# Editing an antibody Fv against a SpoVG family protein

The target was a SpoVG family protein from Candidatus Saccharibacteria, possibly a single domain of it. The site combined a helical surface with neighbouring strands and loops.

Target sequence: MVVSEVNVTPVKPNNGLIAIASVVLDDSIYLNSIAVYTKLDGSYRLLYPTKQVGNKSVGYHYPINRLTSRLIEDAVFKKCSELFEGSSNDRHGKNTPDL

Starting Fv: VH: EVQLVESGGGLVQPGGSLRLSCAASGFILGVNVIHWVRQAPGKGLEWVASIHPLYSATYYADSVKGRFTISADTSKNTAYLQMNSLRAEDTAVYYCARLPPPYRYSGSFAYWGQGTLVTVSS VL: DIQMTQSPSSLSASVGDRVTITCRASQSTGSKVAWYQQKPGKAPKLLIYSDDILASGVPSRFSGSRSGTDFTLTISSLQPEDFATYYCQQLYLGDTLVVTFGQGTKVEIK

Predicted complex (target, then binder):
Amino acid sequence: MVVSEVNVTPVKPNNGLIAIASVVLDDSIYLNSIAVYTKLDGSYRLLYPTKQVGNKSVGYHYPINRLTSRLIEDAVFKKCSELFEGSSNDRHGKNTPDL
Amino acid sequence: EVQLVESGGGLVQPGGSLRLSCAASGFILGVNVIHWVRQAPGKGLEWVASIHPLYSATYYADSVKGRFTISADTSKNTAYLQMNSLRAEDTAVYYCARLPPPYRYSGSFAYWGQGTLVTVSS
Amino acid sequence: DIQMTQSPSSLSASVGDRVTITCRASQSTGSKVAWYQQKPGKAPKLLIYSDDILASGVPSRFSGSRSGTDFTLTISSLQPEDFATYYCQQLYLGDTLVVTFGQGTKVEIK
């Protein structure tokens, strides 16, 4: 499985949310609207988009195994480090809004 | 490039107060956990306090609870350590730092300032 | 209330020796450990994070490992620039956030 076209767009921080991410899987499937959170211990977390249906939250798209989840996380969190932690001068997201 | 620069250290009498500053550049302080770590002369590293500015979450070592207050001004990209009721055993070099989080990959590196010396002596 | 017990507190070794430093956590937390090198008058330098991942620019003679609550830093062939003090560090978030350092291991020339 190949993760490509990783975009991380910073948002105004709100209750741990710091960015919205998108990726392309196997040059074929676009996953967008992936929320990026910072956690209390300083690590990042992804939350995949859901919809409220009755009293249940139903996922739109999400990885169903640990290997795929980690591949997406590794790719997105590398971009997050570049944007929020200063790992690269010229590797910020192409459409980064003001923070 | 990432930099952390501490300032505000000096000589203070026991019972006195001092405010340390940690000016951050090259990264966004407001969404990163910042730590204060001290080292007494000839001794090991001792964690003092942490702040996650986004959550306004603060944490303290037992040795400083009630005496020290960590804070941040995200508009200035700066963290602070207010030290009150200082004791001789608070004498140390104080570092501000970003430390690796507990998970396999976060894209983080550790960054340390050069330290600022606080001496508590009559 | 996690404690990191680092051993030995000091050791003497010759250039080329294999050096092993151990930290033991008092409880299993699942948290990863970092290792630092510190030379006199300087800030600590990150060597290893996440138990076994080598930090950028750190020579491959350094390695880390984990077995349960035992964490190990190994220098496979000690070099003259490796004489320093080494610290382990854990960051744990339970009911509160706690950062703990081992007490340090001074590596000296024999």

Every structure and binding effect here came from computation, not experiment. Numbering is sequential along each chain. Binder residues are labelled VH or VL, and unlabelled residues belong to the target. Each step was compared with the reference, the best design so far.

## 1. VH I28L and VH Y55D

Basically, VH I28L with VH Y55D pushed predicted binding far downward. No reliable pose emerged. In CDR-H1, VH I28 had rested on F84 and L99, with a backbone hydrogen bond to F84. In CDR-H2, VH Y55 had covered G16, T38, K39 and L40 and hydrogen-bonded to the T38 backbone. A short, charged aspartate probably could not replace that ring, although the leucine may also have contributed.

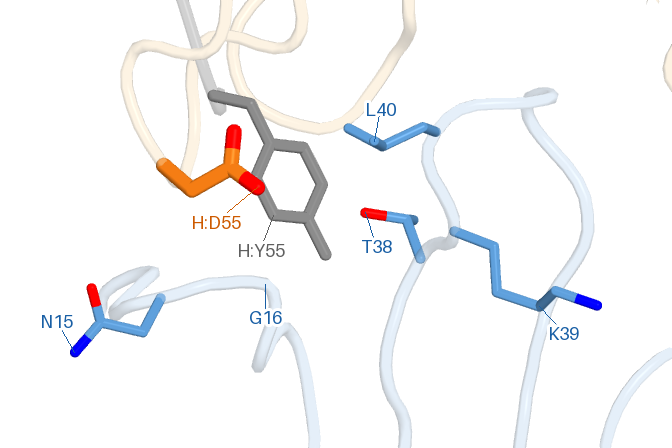
VH Y55D beside N15, G16, T38, K39 and L40, with the old side chain gray, the new one orange and target residues blue. Here and below, any dashes link polar atoms that lie close in one sampled model; only those that persist from model to model count as bonds in the text.

## 2. VH G30L and VH A110S

In the VH G30L/A110S variant, predicted recognition of the target was better. The CDR-H1 glycine had made no steady contact, whereas leucine grazed P13, perhaps adding a little nonpolar cover. VH 110, in CDR-H3, stayed off the target, and VH Y55 lost its packing on K39. Neither edit could be credited alone, and both entered the reference.

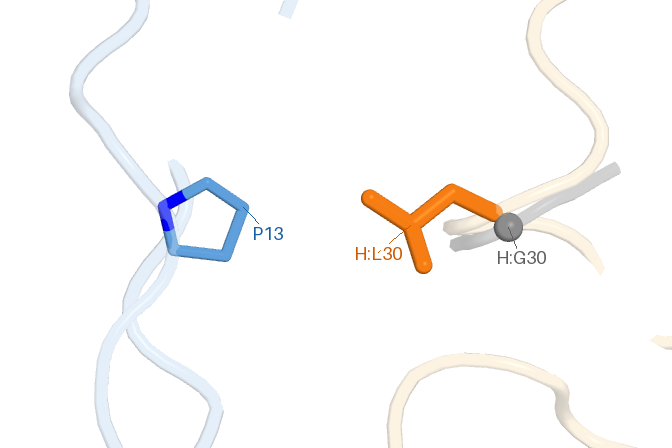
VH G30L beside P13.

## 3. VH F27Y and VH S108R

Binding was modelled for VH F27Y with VH S108R, and the result was a loss relative to the reference. Either ring at VH 27 lay against E85. VH S108 had brushed S81 and E85, and arginine only brushed E85, forming no salt bridge. Nearby, VH R98 lost its packing on E85 and its hydrogen bond to that backbone, which VH Y111 now bonded instead. This rearrangement may have been costly.

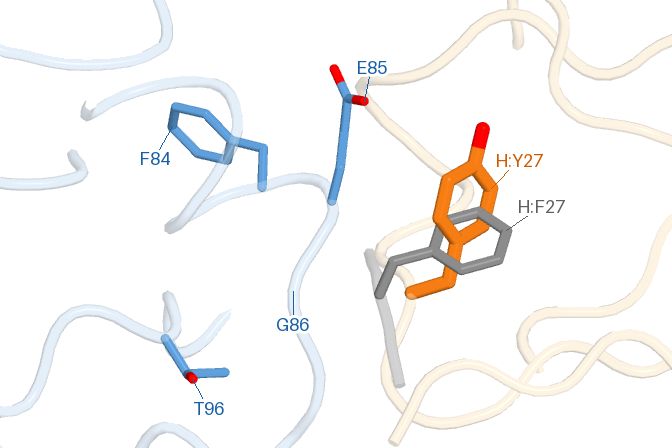
VH F27Y near F84, E85, G86 and T96.

## 4. VL S31G and VL V98I

VL S31G with VL V98I moved predicted binding essentially nowhere. These CDR-L1 and CDR-L3 positions had no steady target contact before or after, which probably explained the indifference. Neither edit was kept.

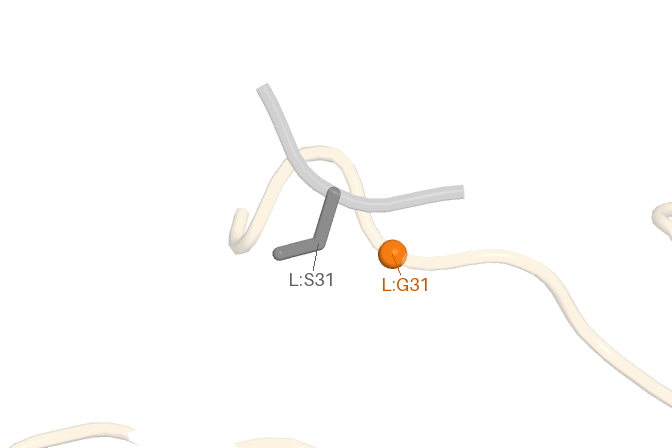
VL S31G, with no target residue close enough to draw.

## 5. VH A57F and VL L93F

In the VH A57F/VL L93F variant, predicted recognition was far poorer. The complex could not be placed with confidence. VH A57 had skimmed L40, while VL L93 had sat against L40 and D41. Two larger rings converging on the same target loop may have crowded it.

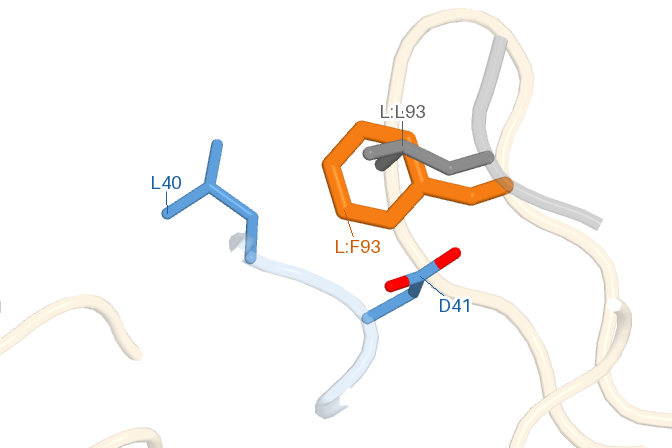
VL L93F beside L40 and D41.

## 6. VH H52D and VH Y111L

For VH H52D with VH Y111L, the computed result was a large loss in binding. No dependable pose remained. VH H52 had packed against T38 and L40 and hydrogen-bonded to T38 and the K39 backbone, whereas VH Y111 had only grazed S87 and S88. The histidine was the likelier source of the loss, since aspartate lacks its ring and cannot donate hydrogen bonds when charged.

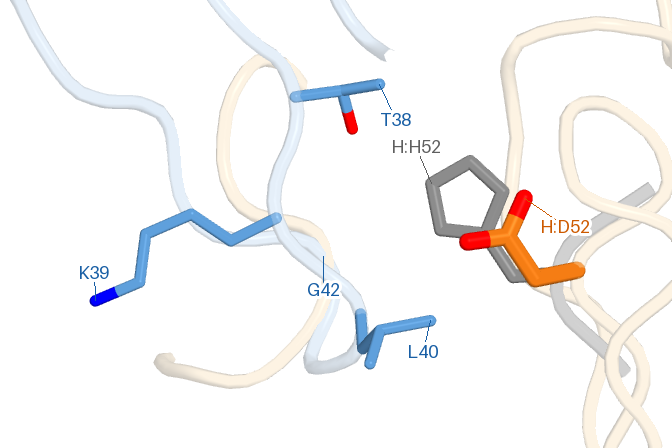
VH H52D, overlaid on the reference pose, near T38, K39, L40 and G42.

## 7. VH F27Y and VH V31E

Basically, VH F27Y with VH V31E drove predicted binding sharply down. The pose became uncertain. VH F27 had leaned on E85, and VH V31 on the hydrophobic I18 and F84. Because the tyrosine had retained a pose in step 3, suspicion fell on the glutamate, which would put charge against a nonpolar patch.

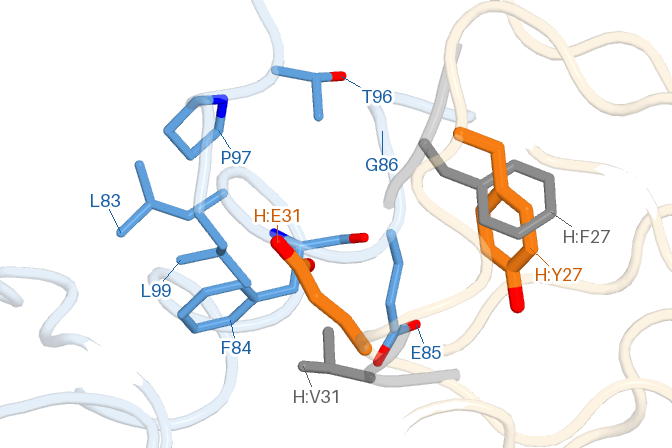
VH V31E and VH F27Y, overlaid on the reference pose, near F84, E85 and their neighbours.

## 8. VH P102T and VH Y103S

In the VH P102T/Y103S variant, predicted recognition was intact. In CDR-H3, proline's packing on D41 gave way to hydrogen bonds from threonine's backbone and side chain. VH Y103 had lightly touched K39 and S43, and serine reached only S43. VH V33 and VH P101 gained packing on D41, and VH R104 formed a salt bridge with D74. The extra contacts brought no clear advantage, so the reference stood.

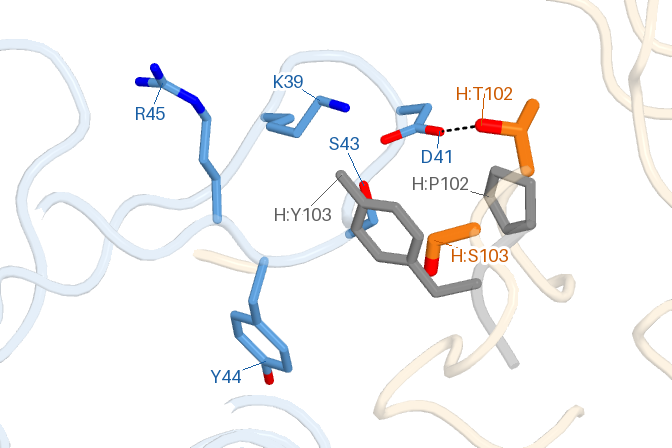
VH P102T and VH Y103S near K39, D41, S43, Y44 and R45.

## 9. VH N32D and VH Y103W

Binding computed for VH N32D with VH Y103W fell far below the reference. No trustworthy pose was found. VH N32 had hydrogen-bonded to the F84 backbone, probably donating to its carbonyl, which aspartate could not do. Tryptophan also added bulk where VH Y103 had just reached K39 and S43. Either edit could have been responsible.

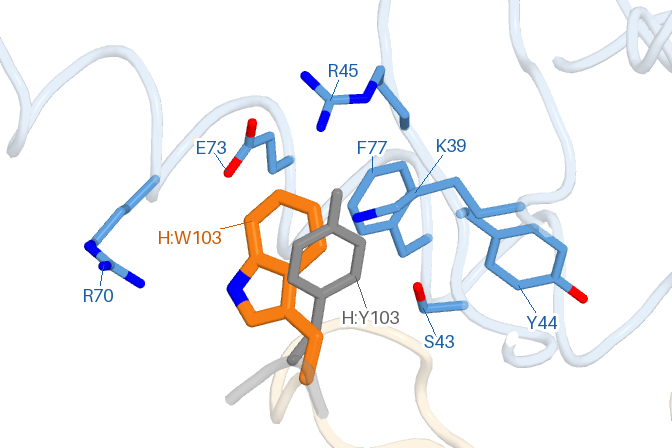
VH Y103W near K39, S43, R45, R70, F77 and neighbouring residues.

## 10. VH L54F and VH Y55W

VH L54F with VH Y55W pushed predicted binding downward. Phenylalanine kept leucine's contacts with P13 and G16 and added N14 and N15. Tryptophan retained G16, L40 and the T38 backbone hydrogen bond, but traded packing on T38 for N15. VH V33 also gained D41. Broader contact did not help, perhaps because the larger rings fitted less well.

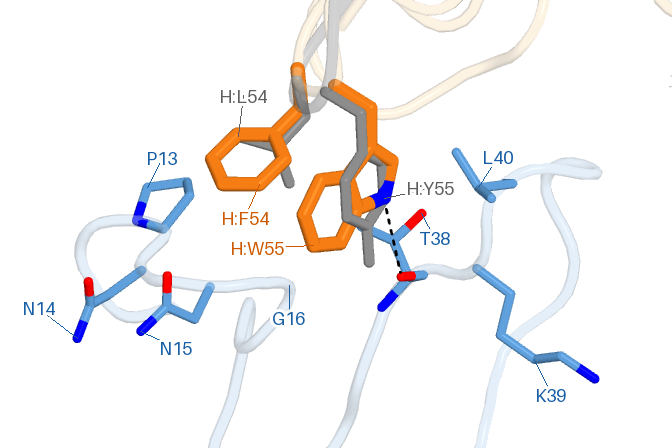
VH L54F and VH Y55W beside P13 to G16 and T38 to L40.

## 11. VH Y55Q and VH Y59M

In the VH Y55Q/Y59M variant, predicted recognition was poorer. Glutamine preserved the T38 backbone hydrogen bond and the L40 contact but no longer packed on G16 or T38. Both residues at VH 59 merely brushed L40. With steps 1 and 10, this suggested that tyrosine's shape mattered at VH 55, though it was never edited alone.

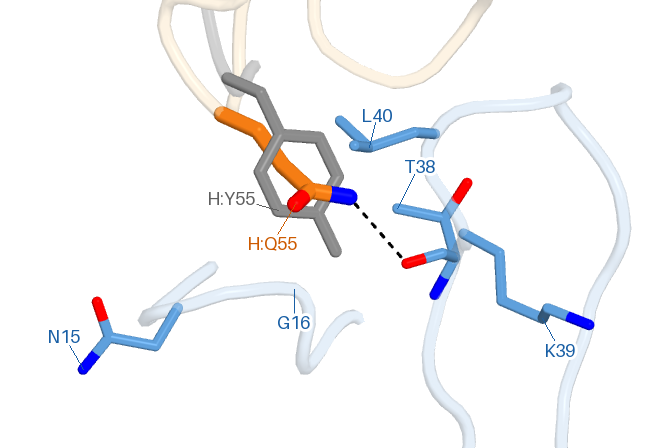
VH Y55Q beside N15, G16, T38, K39 and L40.

## 12. VH L30W and VH P101Y

For VH L30W with VH P101Y, the result was a large predicted loss in binding. Tryptophan extended a light touch on P13 into packing on P13, I18 and P97. Tyrosine kept proline's contacts with G42 and S43 and added a hydrogen bond to the G42 backbone. VH R98 lost its bond to the E85 backbone, as in step 3. The contacts hardly explained so large a drop, though removing proline may have loosened CDR-H3.

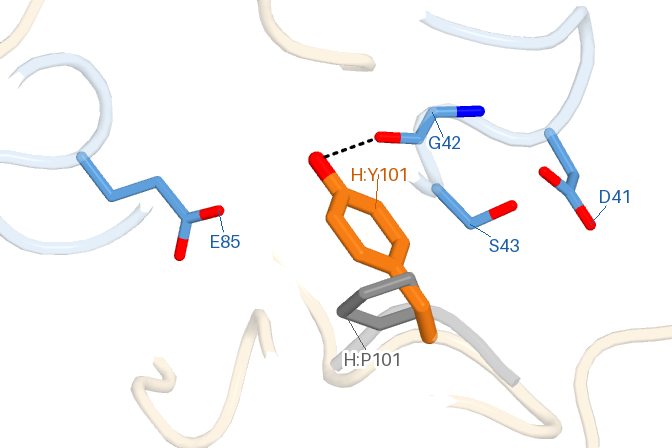
VH P101Y near D41, G42, S43 and E85.

## 13. VH S108N and VH Y111L

Basically, VH S108N with VH Y111L pushed predicted binding upward. Both CDR-H3 positions gave up their faint contacts, VH 108 with S81 and E85, and VH 111 with S87 and S88. VH R98 also lost its salt bridge to E85, so the contacts did not account for the gain. Both edits joined the reference, and the tolerance of leucine here pointed further toward VH H52D in step 6.

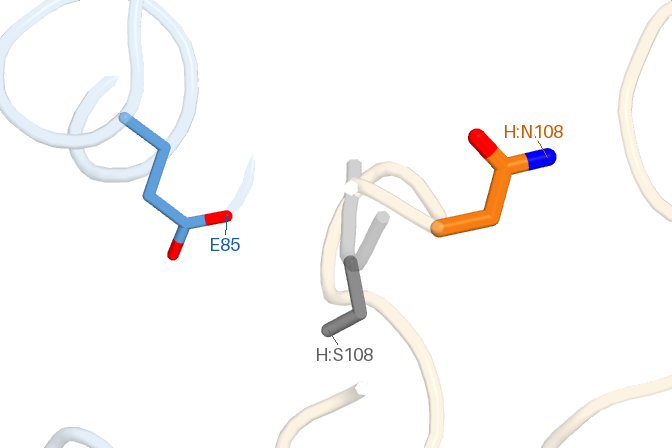
VH S108N near E85.

## 14. VH V33L and VH F109S

In the VH V33L/F109S variant, predicted recognition was about unchanged. VH V33 had grazed L40, D41 and G42, and the longer leucine settled against D41 and G42. VH 109 only skimmed E85 as either residue. The closer packing yielded no net benefit, and the pair was not kept.

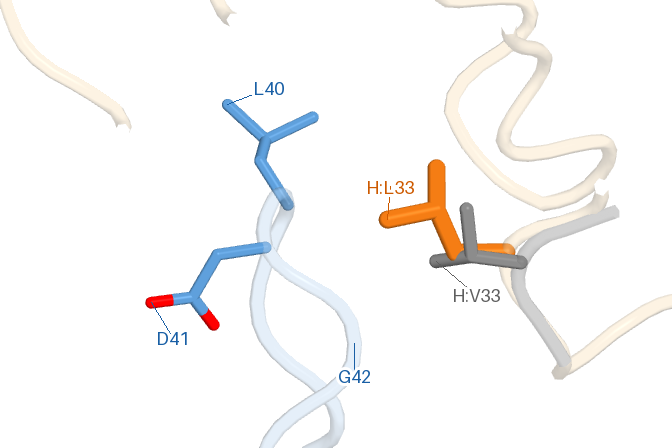
VH V33L beside L40, D41 and G42.

## 15. VH N32V and VH P102K

Binding modelled for VH N32V with VH P102K showed a large loss. Valine forfeited the hydrogen bond to the F84 backbone and only brushed F84 and E85. Lysine replaced proline's packing on D41 with a backbone hydrogen bond but no salt bridge, while VH V33 and VH P101 gained packing there. Since step 8 had tolerated a similar change around D41, and step 9 had also removed the asparagine, VH N32V seemed the likelier cause.

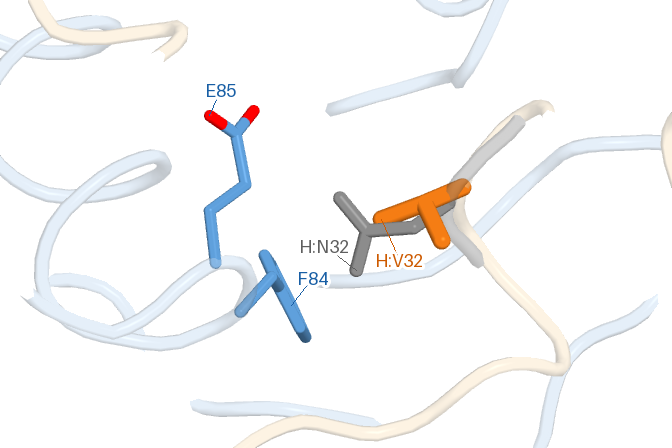
VH N32V beside F84 and E85.

## 16. VH Y59S and VH F109S

VH Y59S with VH F109S moved predicted binding upward. Serine at VH 59 dropped tyrosine's light contact with L40, and VH 109 still skimmed E85. VL L93 lost its packing on D41, and VH R104 came near the like-charged R70. These changes offered no evident reason for the gain. VH F109S had made no net difference alongside VH V33L, hinting at a role for VH Y59S or the combination. Both edits were kept.

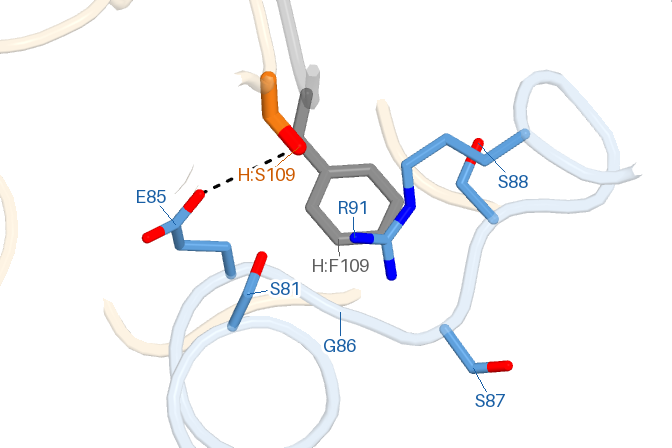
VH F109S near S81, E85, G86, S87, S88 and R91.

## The resulting design and what the target favored

The best design was the reference after step 16, carrying VH G30L, Y59S, S108N, F109S, A110S and Y111L. It had a confidently modelled interface and was predicted to bind far better than the start.

Final Fv: VH: EVQLVESGGGLVQPGGSLRLSCAASGFILLVNVIHWVRQAPGKGLEWVASIHPLYSATSYADSVKGRFTISADTSKNTAYLQMNSLRAEDTAVYYCARLPPPYRYSGNSSLWGQGTLVTVSS VL: DIQMTQSPSSLSASVGDRVTITCRASQSTGSKVAWYQQKPGKAPKLLIYSDDILASGVPSRFSGSRSGTDFTLTISSLQPEDFATYYCQQLYLGDTLVVTFGQGTKVEIK

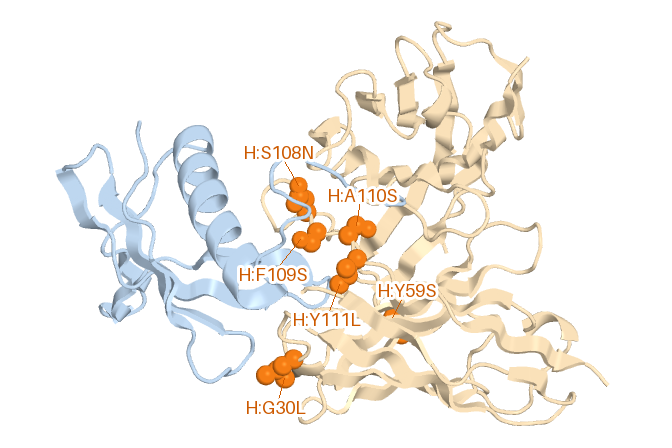
The whole final complex, with the target pale blue, the binder pale orange and side chains differing from the start as orange spheres.

Because edits came in pairs, individual preferences remained inferences. Around P13, I18 and F84, the predictions favored moderate nonpolar side chains, namely VH I28, VH L30 and VH V31, with VH N32 hydrogen-bonding to the F84 backbone. At E85, they favored keeping VH F27 and the packing and backbone hydrogen bond of VH R98, while its salt bridge appeared dispensable.

Around G16 and T38 to L40, they favored VH L54 and two rings able to both pack and hydrogen-bond, VH H52 and VH Y55. VH P101 lay on G42 and S43, and VL L93 on L40. Opposite D41, VH 102 accepted proline or, alongside VH Y103S, threonine.

The predictions argued against acidic residues at VH 31, 32, 52 and 55, and against enlarging interface residues into bulkier aromatics merely to add contacts. The gains came from positions with little or no initial contact, mostly through small polar or aliphatic side chains, with the central contacting residues left in place.